User: The target is a four helix bundle protein from Niastella vici: MSINTFLDLEVYQLAHKFAMKIFEITHRFPPEEKYSLTDQIRRSSRSIAVNTAEGWGKRLYVGNFKRHLVDGMGSLEESKSWLLFAKDCNYIAIDIYNQLFAEAEVLGSKLRRLYDNWKDFNT

The starting nanobody, numbered sequentially like the target, is: EVQLVESGGGLVQAGGSLRLSCAASGFTSSINNAYWYRQAPGKEREWVAAIDTDGGAYYADSVKGRFTISRDNSKNTVYLQMNSLKPEDTAVYYCNVDIPESRVKWKDYWGQGTQVTVSS

The two are predicted to dock like this:
């Protein structure tokens, strides 16, 4: 499959899906979390996809692309931490937590592979 | 219409093996990521294994080294080889697959489940 836009990147597609699942589950979080846990996890989960897209836009400079991928990896880890809080606060069922954690593990592995395999085309 | 059919469950003695299959049909795209979950009586459903589009495999600690997930993309089928089975592996096993509708639209599908019973 050819990669013409960031929408063609599997990492972007998985990150977007992950962020949308976070958006859906956080609708049920208590109102007191609106400007704390809910806000933070929505911001961090969306940041994974956004960093992938921004890095793609800068991809002619390998260092810039890879820096954004690292930022995406960091946002993924942050999102996993917020998920753990959501589970421990009983905002999400353990079944839902387990599903999202499994998806996060796959996404993290794909981010690392893209980082490791991206090469400067002009050398 | 998309259909997921799990098979390969059954009754086996501790230390035995089973191979589960999850065959997907009724779509024109391909399976993206696939997952196996299980639910024991009175417990929450738990993740068991995942396989990505490149064949990368991921396992819960409780099954690592004993279970192997694999896929055959030509058949849109995902497998779970379960070795060294223990009574605590007794559960209904569910296949869950992502099937893309577009680059940013996905549907998750679940099978009906297949019973695995491990006797001591």
């Amino acid at each position: 499959m050819s990669i013409n836009t960031f929408l063609d990147l599997e990492v972007y597609q998985l990150a977007h899906k992950f962020a949308m699942k976070i958006f859906e589950i956080t609708h049920r979080f208590p109102p007191e979390e609106k400007y704390s846990l809910t806000d933070q996890i929505r911001r961090s989960s969306r940041s994974i996809a956004v960093n992938t897209a921004e890095g793609w836009g800068k991809r002619l400079y390998v260092g810039n692309f890879k820096r954004h991928l690292v930022d995406g990896m960091g946002s993924l880890e942050e999102s996993k931490s917020w998920l753990l809080f959501a589970k421990d606060c009983n905002y999400i069922a353990i079944d839902i937590y387990n599903q999202l954690f499994a998806e996060a593990e796959v996404l993290g592995s794909k981010l690392r592979r893209l980082y490791d395999n991206w090469k400067d085309f002009n050398t | 219409e998309v259909q997921l059919v799990e098979s390969g469950g059954g009754l086996v003695q501790a230390g035995g093996s089973l191979r589960l299959s999850c065959a997907a049909s009724g779509f024109t795209s391909s399976i993206n990521n696939a997952y196996w979950y299980r639910q024991a009586p009175g417990k929450e459903r738990e993740w068991v294994a995942a396989i990505d589009t490149d064949g990368g495999a991921y396992y819960a600690d409780s099954v690592k080294g004993r279970f192997t997930i694999s896929r055959d993309n030509s058949k849109n089928t995902v497998y779970l080889q379960m070795n060294s089975l223990k009574p605590e592996d007794t559960a209904v096993y569910y296949c869950n697959v992502d099937i893309p509708e577009s680059r940013v639209k996905w549907k998750d599908y679940w099978g009906q489940g297949t019973q695995v019973t491990v006797s001591s």

All structures and binding effects here are predicted by computation rather than measured.

What happens with N33→L and Y35→H in the binder's CDR1? N33 grazes target E10, L14 and V106, while Y35 rests against A102 and E103.

Expert: The pair is predicted to be strongly deleterious. No reliable binding pose emerges, and neither replacement can be blamed individually. The starting design remains the parent sequence.

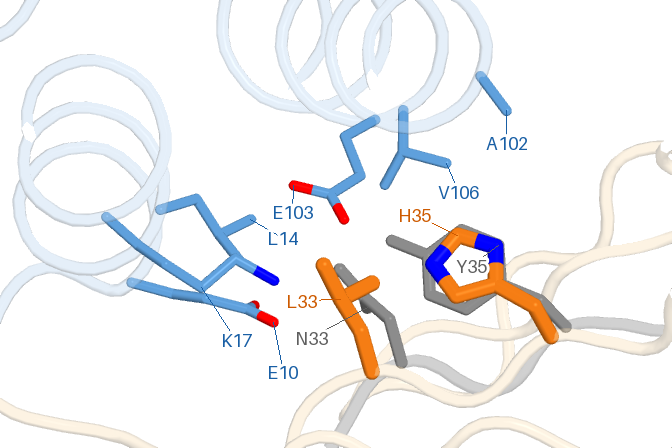
N33→L and Y35→H are shown with old side chains gray, new ones orange and target residues, including E10, A102 and V106, blue. Only one of the repeated predictions is pictured each time, with dashes for its possible hydrogen bonds; the text counts only contacts that most of the models share.

User: What about Y58→D in CDR2? Y58 lies against target V106 and S109 and hydrogen-bonds to S109 and R113.

Expert: A strongly deleterious effect is predicted, with no dependable pose. Aspartate is short and charged, probably a poor neighbour for the target's nonpolar V106.

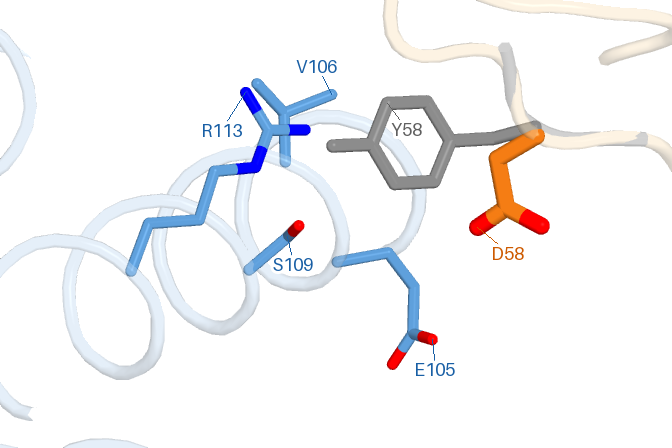
Y58→D is overlaid on the parent pose near target V106, S109 and R113.

User: And D54→A with R103→K? D54 in CDR2 forms salt bridges with target K110 and R113, near the like-charged E10. R103 in CDR3 touches target L7, D8 and Q13, pairing with D8's charge.

Expert: This mutant is predicted to be strongly deleterious and cannot be placed confidently. Losing D54's salt bridges may outweigh any relief from repulsion, though the lysine could also contribute.

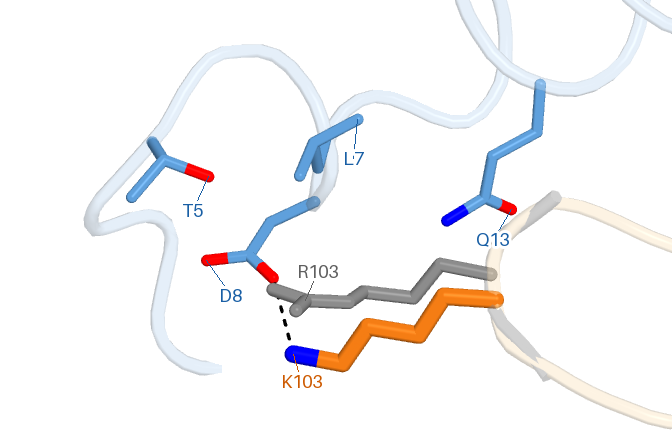
R103→K appears beside target L7, D8 and Q13.

User: Suppose R103→K comes with G56→P instead? G56, in CDR2, only brushes target R113.

Expert: Again the prediction is strongly deleterious, without a reliable pose. Proline may distort the loop, or lysine may not reproduce arginine's contacts.

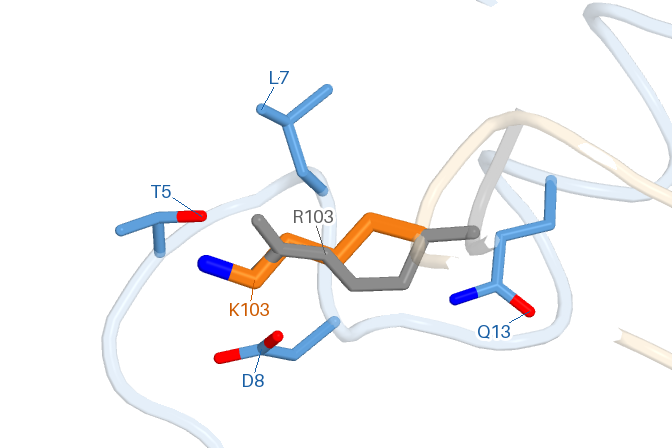
R103→K is drawn with target T5, L7, D8 and Q13.

User: How about R103→Y with D108→T? D108, also in CDR3, pairs with target K17 and K21 and sits near the acidic E103.

Expert: Together they are predicted to be strongly deleterious. The pose is uncertain, but both replacements remove charges that form salt bridges, a plausible cost.

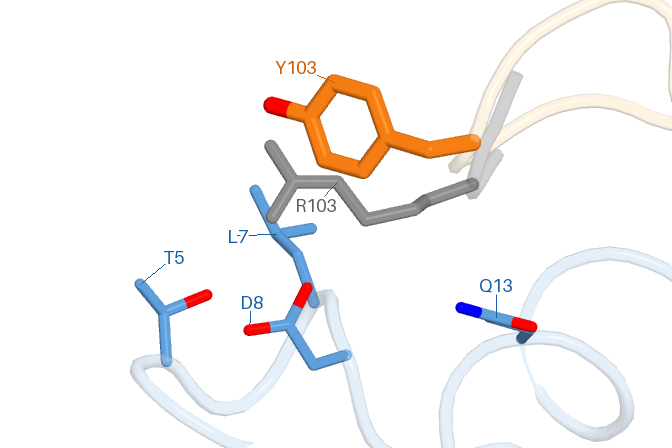
R103→Y is overlaid on the parent pose near target L7, D8 and Q13.

User: And R103→V with T53→K? T53 in CDR2 touches and hydrogen-bonds to target E10.

Expert: This too is predicted to be strongly deleterious, leaving no trustworthy pose. Lysine might seem suited to target E10, but K110 is nearby, and valine cannot pair with D8.

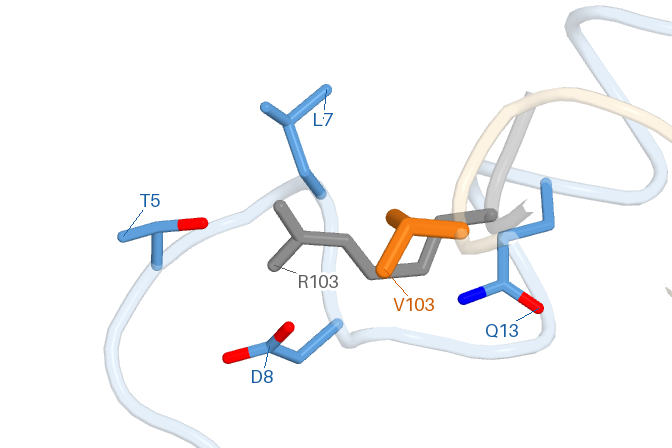
R103→V is shown near target L7, D8 and Q13.

User: What of N33→V with P100→L? N33 skims target E10, L14 and V106, and P100 in CDR3 makes no steady contact.

Expert: This mutant is predicted to be strongly beneficial and becomes the parent sequence. V33 settles against target V106, and L100 against Q13. Binder R103 and W106 gain hydrogen bonds to target Q13, although contact with D95 and a salt bridge to K21 lapse. Added nonpolar packing probably helps, but the credit cannot be divided.

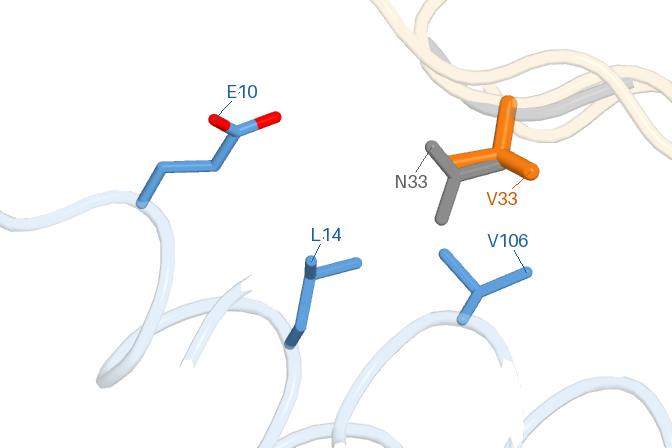
N33→V appears with target E10, L14 and V106.

User: What does W106→K do? This CDR3 tryptophan lies against target Q13, L14 and K17 and hydrogen-bonds to Q13's backbone.

Expert: It is predicted to be strongly deleterious, with no settled pose. Trading a broad ring for a positive charge beside target K17 likely loses packing and adds repulsion.

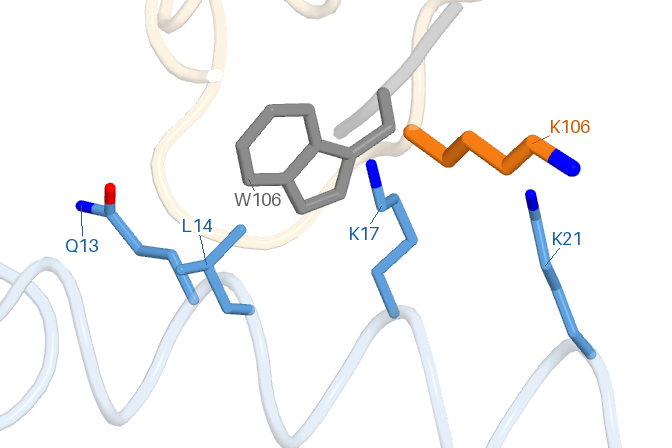
W106→K is shown among target Q13, L14, K17 and K21.

User: And Y35→F, where tyrosine contacts target A102 and E103?

Expert: The predicted effect is strongly deleterious. F35 meets target E103 and V106, while binder W106 loses its hold on Q13. The hydroxyl may help position the interface, though the contacts do not fully explain so large a loss.

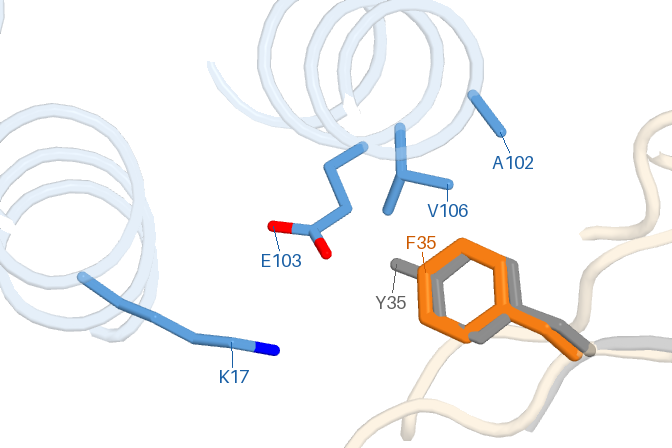
Y35→F appears beside target A102, E103 and V106.

User: How do T53→H and R103→S fare? T53 hydrogen-bonds to target E10. R103 now touches target L7, pairs with D8 and hydrogen-bonds through its own backbone to Q13.

Expert: They are predicted to be deleterious. H53 hardly reaches target E10, while S103 touches L7 and hydrogen-bonds to its backbone. Binder D108 regains its bridge to target K21, apparently too little to offset the losses at D8 and E10.

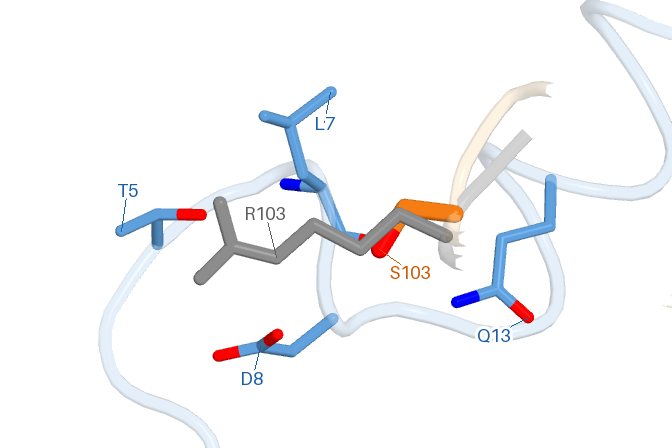
R103→S is drawn with target L7, D8 and Q13.

User: What about R103→I with W106→F, changing the residues that meet target D8 and Q13's backbone?

Expert: The combination is predicted to be strongly deleterious. I103 keeps contact with target L7 and F106 with K17, but the D8 salt bridge and Q13 hydrogen bonds disappear. Nonpolar contact alone seems insufficient here.

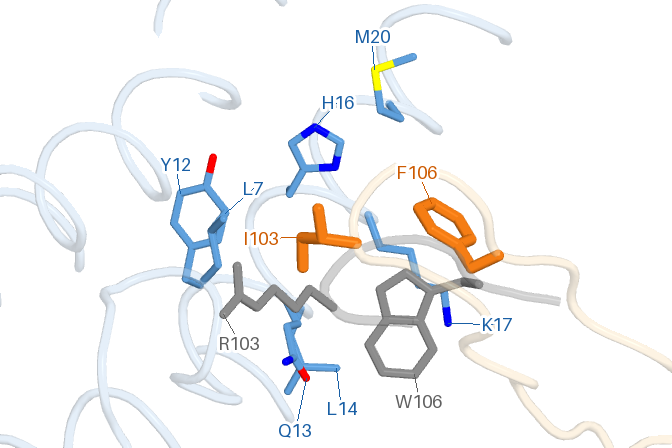
R103→I and W106→F are shown near target L7, Q13 and K17.

User: And W106→H alone, at the position covering target Q13, L14 and K17?

Expert: Histidine is predicted to be deleterious. It keeps the backbone hydrogen bond and touches target Q13 and K17, but loses L14, suggesting that tryptophan's size matters too.

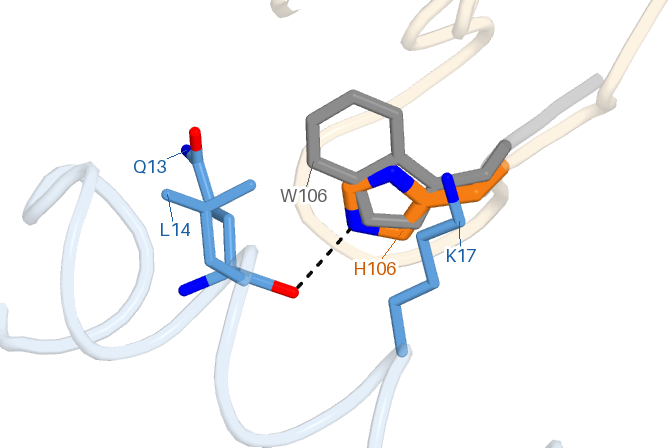
W106→H appears with target Q13, L14 and K17.

User: What happens with V33→T? V33 rests against target V106.

Expert: This replacement is predicted to be beneficial and joins the parent sequence. T33 still touches target V106. Binder N32 and T53 gain hydrogen bonds to target E10 and K110, respectively, and framework W47 reaches target F101. Threonine keeps valine's branched shape, and its hydroxyl may better suit the polar surroundings.

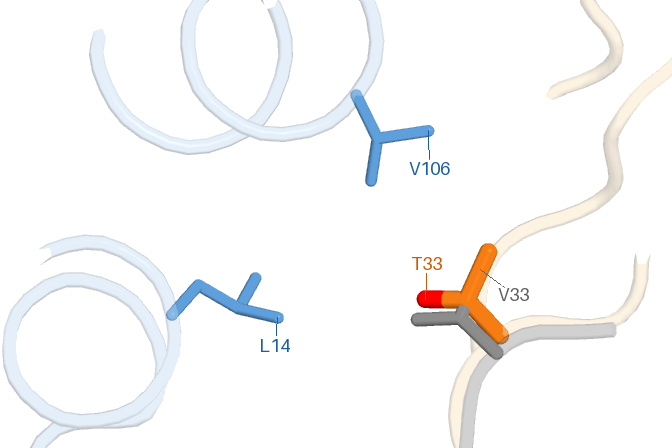
V33→T is shown beside target L14 and V106.

User: How about D98→G in CDR3? D98 forms a salt bridge with target K17 but sits near the like-charged E103.

Expert: A strongly deleterious result is predicted. G98 scarcely contacts target K17, and CDR1 contacts shift, with T33 leaving V106 and Y35 leaving A102. The bridge probably outweighs the repulsion, and glycine may also loosen the loop.

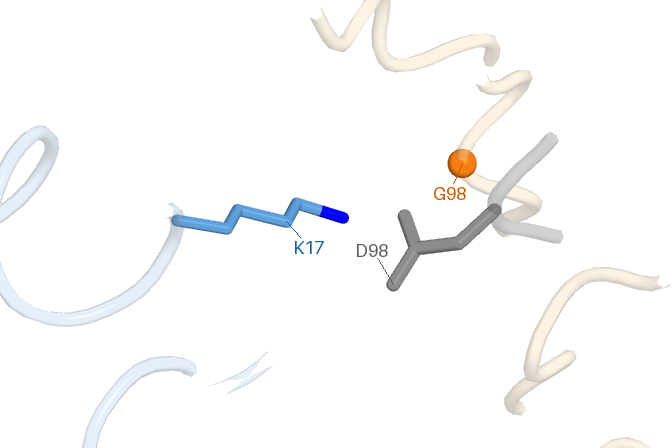
D98→G is drawn with target K17.

User: And R103→Q with V104→T? R103 still engages target L7, D8 and Q13, while its neighbour V104 touches target Y12 and H16.

Expert: This pair is predicted to be strongly deleterious. Q103 keeps target L7 but offers D8 a hydrogen bond in place of a salt bridge, and T104 retains only H16. Either the lost charge or the reduced packing could be responsible.

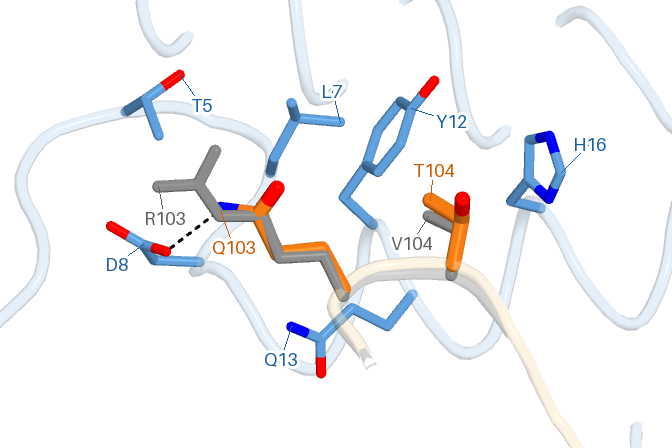
R103→Q and V104→T appear near target D8, Y12 and H16.

User: What if R103→Q accompanies Y35→K? Y35 currently contacts target A102.

Expert: That mutant is predicted to be strongly deleterious, with no reliable placement. Lysine probably suits the surface around target A102 poorly, but the lost arginine may matter too.

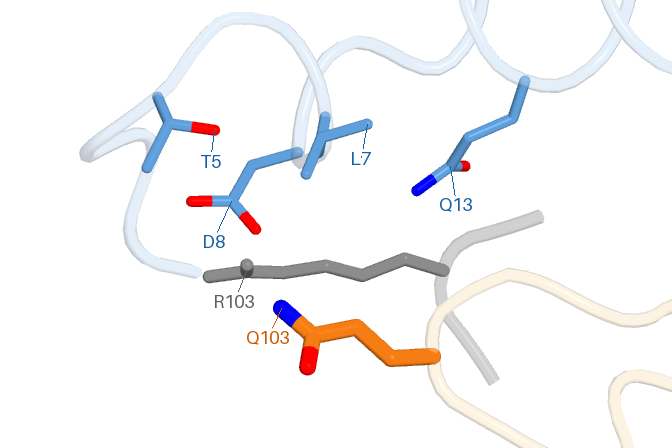
R103→Q is overlaid on the parent pose near target L7, D8 and Q13.

User: And Y35→H by itself, at that same contact with target A102?

Expert: It is predicted to be strongly deleterious, and the pose is unresolved. Taken with phenylalanine's result, this suggests that the site favors tyrosine's ring and hydroxyl together.

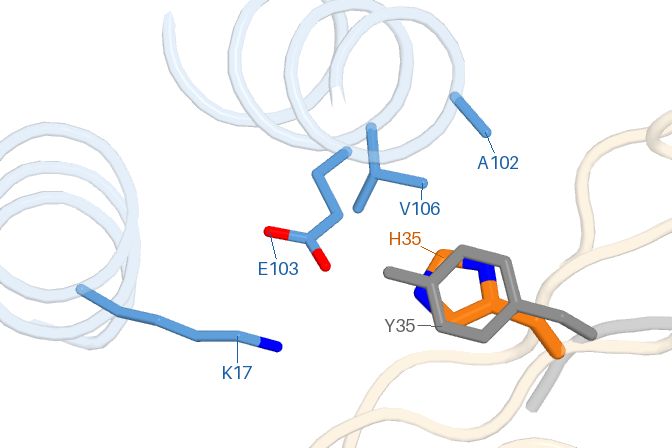
Y35→H is shown with target A102, E103 and V106.

User: What about Y58→V with L100→F? Y58 touches target V106 and S109, hydrogen-bonding to the latter, and L100 contacts target Q13.

Expert: The pair is predicted to be beneficial and is carried forward. V58 sits against target E105 and V106, while F100 spreads across Q13, L14 and K17. Binder Y35 adds contacts with target E103 and V106, and framework R45 pairs with D95, though R103 loses its hydrogen bond to Q13. Broader packing may explain the gain, but neither replacement is tested alone.

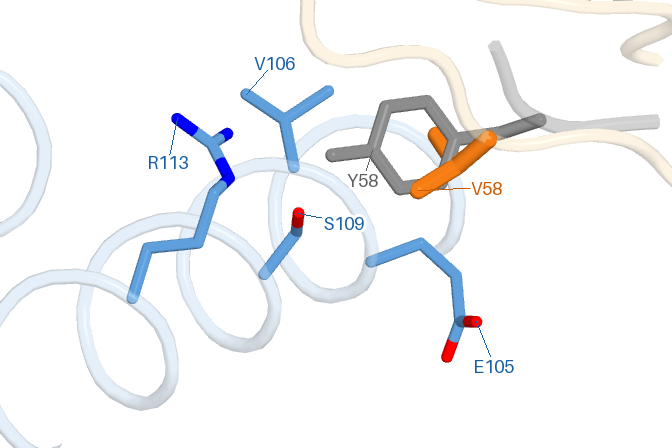
Y58→V appears near target E105, V106 and S109.

User: Which design is best overall, and what does this target want from a binder?

Expert: The best carries N33→T, Y58→V and P100→F and is predicted to be far better than the start: EVQLVESGGGLVQAGGSLRLSCAASGFTSSINTAYWYRQAPGKEREWVAAIDTDGGAVYADSVKGRFTISRDNSKNTVYLQMNSLKPEDTAVYYCNVDIFESRVKWKDYWGQGTQVTVSS

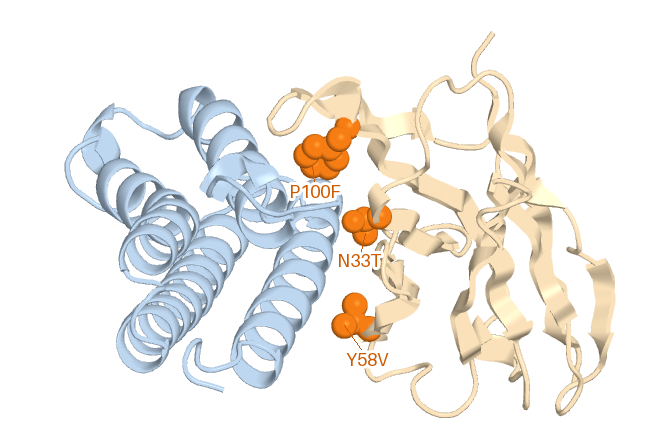
The final complex shows the target in pale blue and the binder in pale orange, with side chains changed from the start as orange spheres.

The predictions favor aromatic packing supported by complementary charges. On the binder, that means tyrosine at 35 against target A102, tryptophan at 106 beside K17, and aspartate at 98 to pair with that lysine. Small, branched threonine suits position 33 next to target V106.

Less certainly, because the evidence comes from paired replacements, they favor a large nonpolar residue at 100, valine at 58 and 104, arginine at 103 for target D8, threonine at 53 for E10, and aspartate at 54 for K110 and R113. They disfavor removing those charge pairs, shrinking W106, placing aspartate at 58, or replacing Y35 even with another aromatic residue.